Biochemist: The target is an NAD(P)H-dependent oxidoreductase from Micrococcales, possibly a single domain of it.

Its sequence is: MAVNILVIIGHPIQDSFNHALARAYADAARTHGAEVQVIDLATDATPDHPRERSDVRLPRSDREIDLDEHVRDYAERLRTADHIALFYPMWWGTYPAVLKQFFDRVLLSGDAYASRVHSSSWIRGLRGRTARIVHTADSPRLFTWLAYRDSSISSVKTATLWYTGIRTIGVRYLAPVRSSSPERRRRWLTRIARDGVADAKRRPEPGKSMAHARDLLST

The starting design, a 94-residue minibinder, is: SVLRRLAEAMEQALDADDARDLEAAYEALELFGLSGKASPSQQADIAELVAIFNDAEDAFEAIENGLDHEAMRAIWDEFERRFRRKLREVRRRQ

Predicted complex (target, then binder):
Amino acid sequence: MAVNILVIIGHPIQDSFNHALARAYADAARTHGAEVQVIDLATDATPDHPRERSDVRLPRSDREIDLDEHVRDYAERLRTADHIALFYPMWWGTYPAVLKQFFDRVLLSGDAYASRVHSSSWIRGLRGRTARIVHTADSPRLFTWLAYRDSSISSVKTATLWYTGIRTIGVRYLAPVRSSSPERRRRWLTRIARDGVADAKRRPEPGKSMAHARDLLST
Amino acid sequence: SVLRRLAEAMEQALDADDARDLEAAYEALELFGLSGKASPSQQADIAELVAIFNDAEDAFEAIENGLDHEAMRAIWDEFERRFRRKLREVRRRQ
């Protein structure tokens, strides 16, 4: 079975270095047999930030308003994926607003996670999926480590992906991009392409479910 | 001297955990080294400070998992130890 990889480019500006990295990754993964879909947050339809509580949850009944069509499409792509390759720059010690928008609108309560009533436990609706993070920063890591430790990665890896059940299998931290030479950028592109090959060949993790998290709540 | 003042600024930034001030002072150090105004002894000191910095950046890049907190803390601690020692040497000579 071909590995289904979802590439998410979390940079709001077209033709960024994150786009070049994602392209190198996707091309290599496809060449080695992966089925790759791409969500490009710079150009693809991106749902606006949440304005109502129903914008952040799966409809509870047929009587509630249906999901935005792009939210439904993106949530479905996440559920189908075996592996998520996420590309984004450090902005403000974290990541660009458009990526936060994607997380808030697409990782829906009842779908990506579900809480039990009167319990501290929860269902991780995207368990059995893996991720790779490809993170860029303009400044040398010494300075970003001193200032922020790893907030731009931990806010994604732990606070977002792990909470939904997605296990991060690798993190690439590419810095400093602002002062990088063309030769260094080429070496990074080559390394990221090799990650695409490796991810295409990796056996999917067991335990993937196509069910919404709320449908996995059982006694 | 310019080098002494930069070494003092970098040490103060480390004491305060002030990444902005550390980065600004380090960039100024590099610019001073490129200016043609540094003596041969000052150039050797600048080269050693730059080497200590680059060793740490190379070590960060070599981490297979970019969130190995134990490894990152170890790299930072070694950098800080080496860098502070050299800054003190520079301050005493300048």

What is the site like?

Structural biologist: It centres on a hydrophobic stretch of the target, P140, L142, F143, W145 and L146, bordered by charged residues, mostly arginines. The binder covers it with helices 2, 3 and 4 and adjoining loops. All structures and binding effects here are computed predictions, not measurements.

Biochemist: What is your verdict on the first trial, E23P, F53I and A56L?

Structural biologist: Unfavourable; predicted binding falls sharply. Binder E23 originally hydrogen-bonds to target S139 and pairs with R178, while binder F53 and A56 meet target L142. The variant cannot be placed reliably. Proline may disrupt helix 2, but the replacements cannot be judged separately.

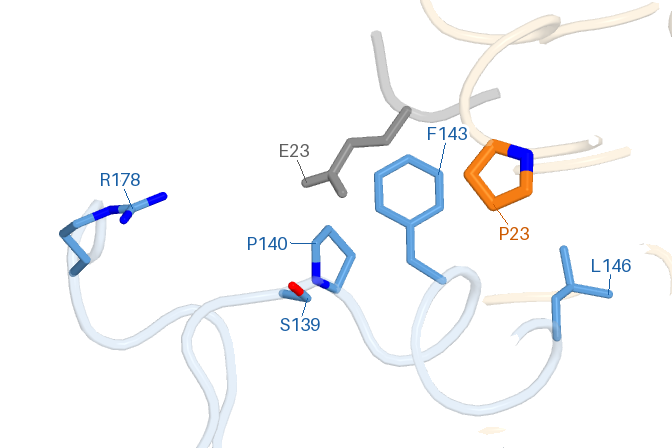
E23P near target S139, F143 and R178, with the old side chain gray, the new one orange and target residues blue. Throughout, dashed lines are the polar contacts of just the one model drawn; the description keeps to bonds found in a majority of the models.

Biochemist: Would E23I with E57Y be worth keeping?

Structural biologist: No, modelled binding declines greatly, with no dependable pose. Binder E57, in helix 3, normally hydrogen-bonds to the backbone of target R141 and L142. Tyrosine probably cannot reproduce that, and isoleucine cannot make binder E23's polar contacts.

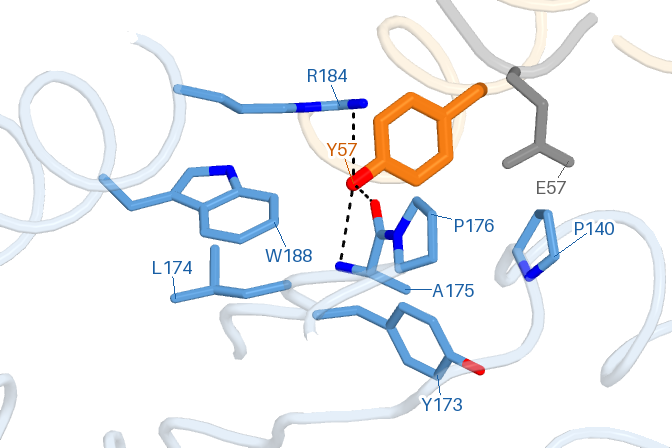
E57Y with target P140, Y173, P176, R184 and W188.

Biochemist: Are L22I and K37L tolerated without loss of affinity?

Structural biologist: Yes, predicted affinity even improves, making this the running best. Binder residue 22 rests against target F143 before and after, while loop residue 37 has no lasting target contact. Binder F60 gains target W145, but the salt bridges to target R178 disappear. These contacts don't clearly explain the gain.

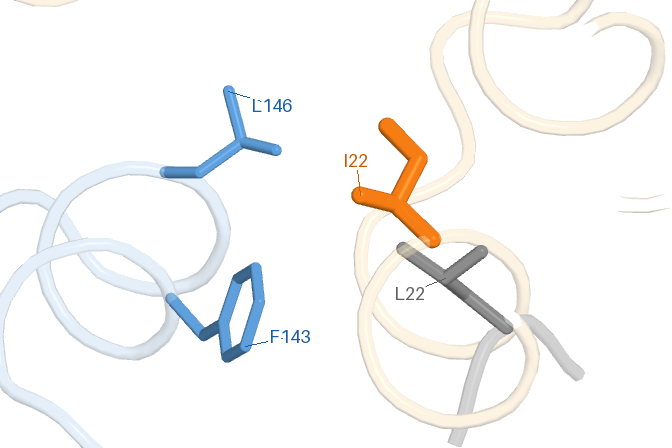
L22I beside target F143 and L146.

Biochemist: Do R20E, Y26W and E57K damage the interface?

Structural biologist: Yes, predicted binding suffers badly, and the pose becomes uncertain. Binder R20 has no stable partner beforehand, and Y26 lies against target F143. Lysine at binder position 57 plausibly forfeits the backbone hydrogen bonds and brings positive charge near target R141.

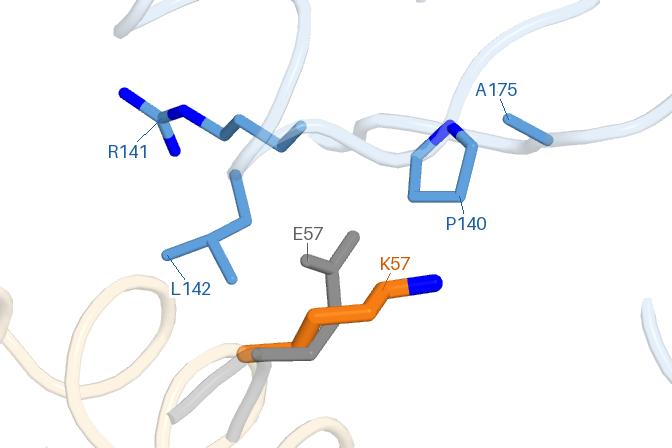
E57K, laid onto the earlier pose, near target P140, R141 and L142.

Biochemist: Suppose F53Y, F60N and L67N are introduced. What happens?

Structural biologist: Binding is expected to weaken. Binder residue 53 loses target P140, residue 60 loses target L142 and W145, and loop residue 67 trades target S154 for K157. Reduced hydrophobic coverage is a likely cause.

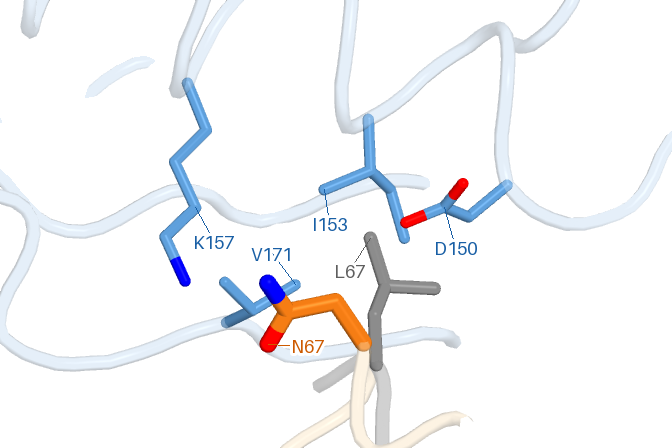
L67N near target D150, I153, K157 and V171, with the old binder laid onto the new pose.

Biochemist: If we make E61D and E70P, do we lose affinity?

Structural biologist: No, predicted affinity is about level, and the running best stays. Binder E61 only grazes target Y173 and R191, and D61 only grazes target R141. Binder position 70, in helix 4, has no persistent contact either way.

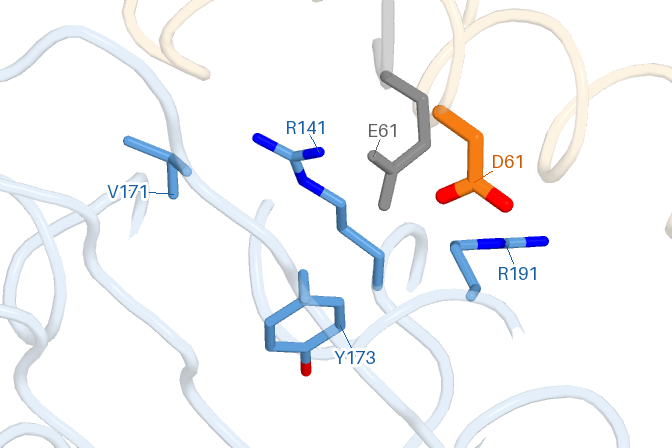
E61D with target R141, V171, Y173 and R191.

Biochemist: How would you judge I22L, L67D and M72Q?

Structural biologist: Favourably; computed binding goes up, and this becomes the running best. Binder D67 keeps contact with target I153 and adds a salt bridge to K157. In helix 4, Q72 lies against target W145 as methionine does, but also hydrogen-bonds to it. The restored binder L22 still meets target F143. The new polar pairings may explain the gain, though neither is tested alone.

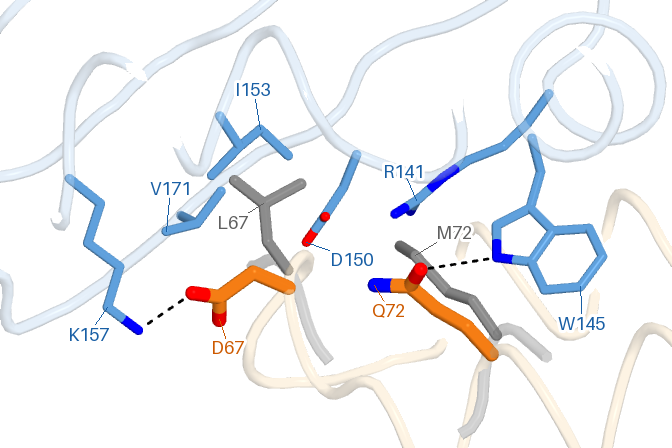
L67D and M72Q near target W145, I153, K157 and V171, with the old binder laid onto the new pose.

Biochemist: Would F60I, E64R and G66M be worth adopting?

Structural biologist: No, predicted binding drops steeply, leaving no trustworthy pose. Binder G66 normally makes backbone hydrogen bonds with target R141 and V171, and a side chain might distort that loop. The trial also removes binder F60's ring and puts arginine near target R172.

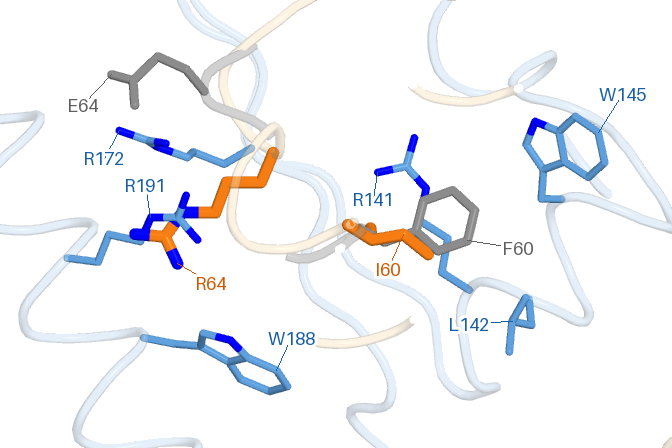
F60I and E64R, laid onto the earlier pose, near target R141, L142, W145 and R172.

Biochemist: Are E23Q, E57A and F60M tolerated?

Structural biologist: No, much of the predicted affinity is lost. Binder Q23 keeps target F143 but loses S139 and R178. Binder A57 lacks glutamate's hydrogen bonds to the target backbone, and M60 no longer contacts target W145. Any of these could contribute.

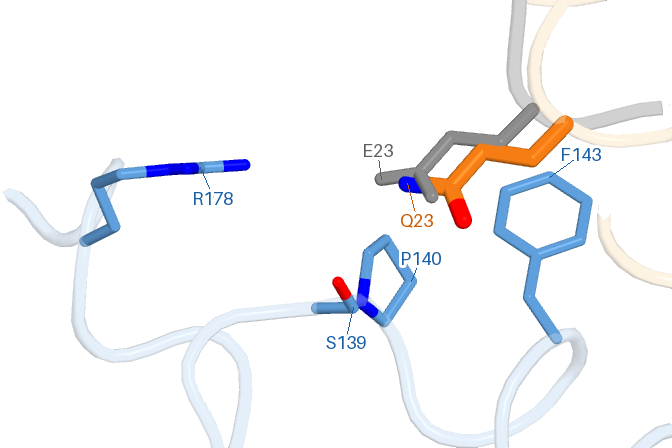
E23Q with target S139, P140, F143 and R178.

Biochemist: Can you tell me whether F79M harms the interface?

Structural biologist: Yes, modelled binding suffers. Both side chains reach from helix 4 to target L142, so the partner is unchanged. Perhaps the rigid ring encloses that leucine better than flexible methionine does.

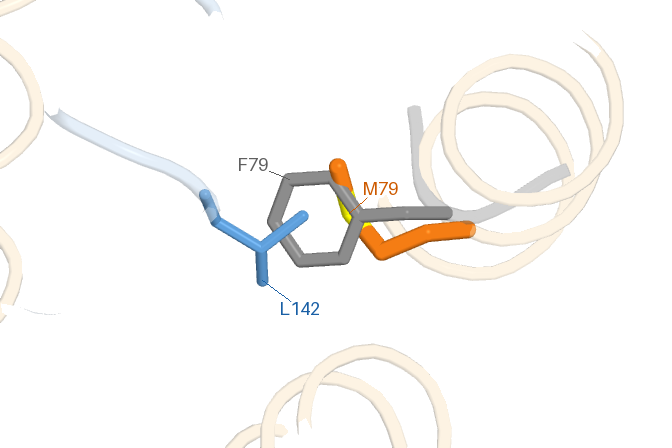
F79M beside target L142.

Biochemist: What would happen with L22F, E23L and E57N?

Structural biologist: Binding is predicted to weaken greatly. Binder residue 22 leaves target F143, and residue 23 swaps polar bonds for hydrophobic contact with target L146 and A147. Binder N57 still bonds to the backbone of target R141 and L142, so those bonds alone seem insufficient.

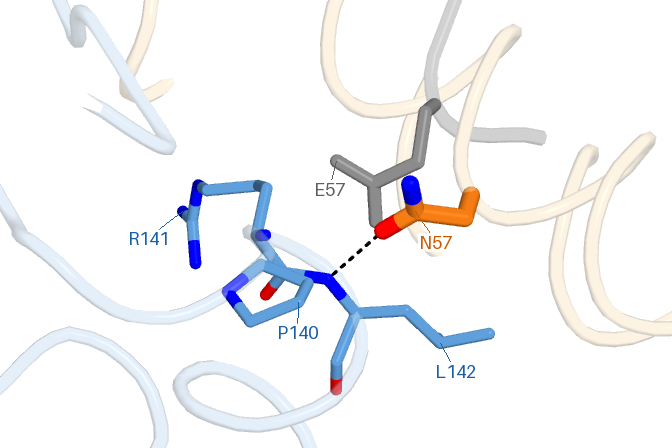
E57N with target P140, R141 and L142.

Biochemist: Do we lose affinity with F60L alone?

Structural biologist: Yes, computed affinity falls. Leucine at this helix 3 position keeps target R141 and L142 but misses W145, as asparagine and methionine do. That suggests phenylalanine's reach to the tryptophan matters.

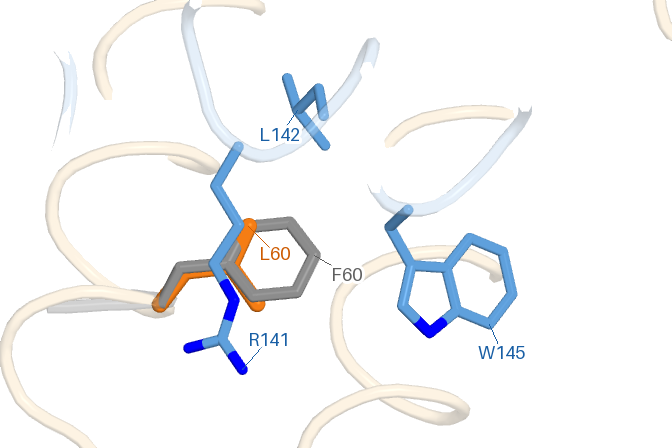
F60L with target R141, L142 and W145.

Biochemist: What verdict would you give M10F?

Structural biologist: Neutral; predicted binding is flat, and the replacement is not kept. Neither side chain at this helix 1 position engages the target consistently.

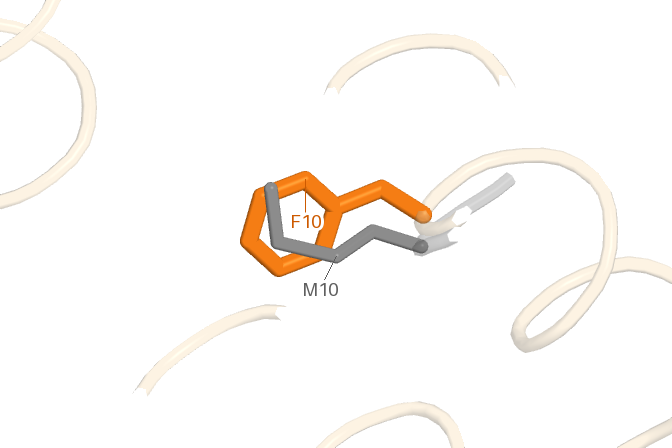
M10F, with no target residue close enough to draw.

Biochemist: Is N65D worth keeping?

Structural biologist: Not especially; modelled binding barely changes, so N65 stays. This binder loop residue skims target K157 and V171, while aspartate skims only V171 and forms no salt bridge.

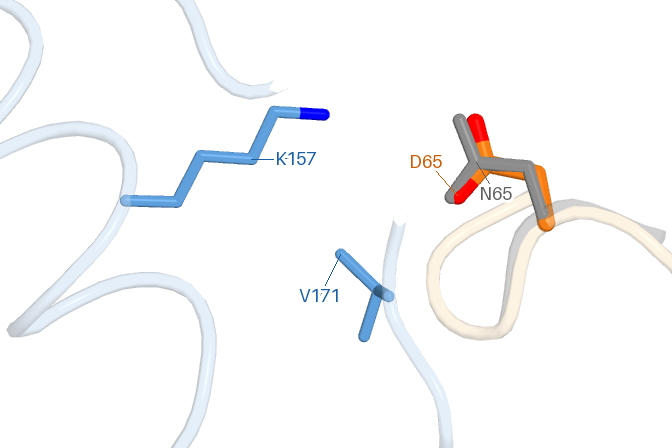
N65D near target K157 and V171.

Biochemist: Is E61D tolerated by itself?

Structural biologist: Yes, and predicted affinity improves, giving a new running best. Binder residue 61 keeps its hydrogen bond to target W188 and shifts its salt bridge from R184 to R191. The shorter acid may fit better here. Its earlier neutral trial includes E70P and lacks I22L, L67D and M72Q, so the benefit appears to depend on context.

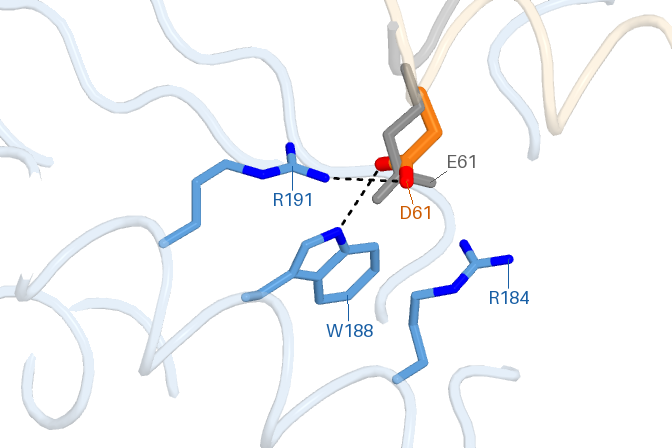
E61D with target R184, W188 and R191.

Biochemist: Do D18E, L22M and F60H damage the interface?

Structural biologist: Yes, predicted binding suffers heavily. Binder residue 18 still just brushes target L146, and M22 retains target F143. Binder H60 loses target W145, however, as does Q72's hydrogen bond. A smaller, polar ring may suit this patch poorly, though the other replacements could share the blame.

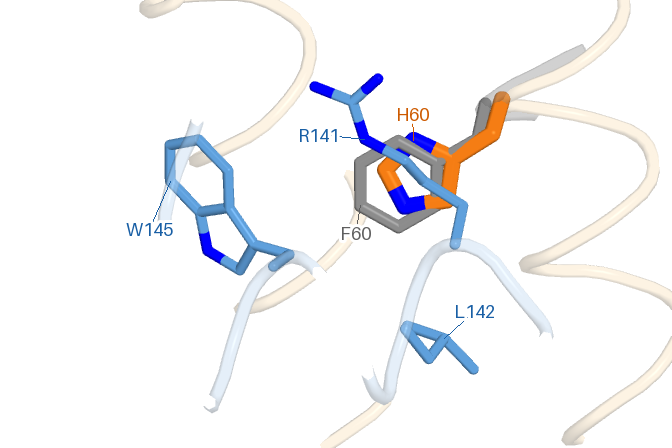
F60H with target R141, L142 and W145.

Biochemist: Which design is best overall?

Structural biologist: The one carrying K37L, E61D, L67D and M72Q. It is predicted to bind far better than the start, with a confidently modelled interface.

Its sequence is: SVLRRLAEAMEQALDADDARDLEAAYEALELFGLSGLASPSQQADIAELVAIFNDAEDAFDAIENGDDHEAQRAIWDEFERRFRRKLREVRRRQ

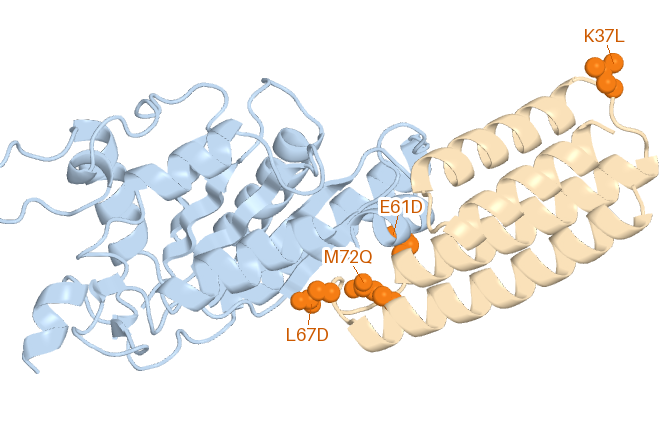
The final complex, with the target pale blue, the binder pale orange and side chains differing from the start as orange spheres.

Biochemist: So what does this target want from a binder?

Structural biologist: The predictions favour hydrophobic cover for target L142, F143, W145 and L146, supplied by binder A19, L22, Y26, F53, A56, F60, W76 and F79. Single replacements support phenylalanine at both 60 and 79.

Around that core, they favour specific polar partners: binder E57 for the backbone of target R141 and L142, D61 for target W188 and R191, D67 for target K157, and Q72 for target W145. Of these, only D61 is tested alone.

They argue against giving up either of those phenylalanines, and for caution at binder E23, E57 and G66. Every trial replacing one of those three is predicted to bind far worse, although each also carries other replacements.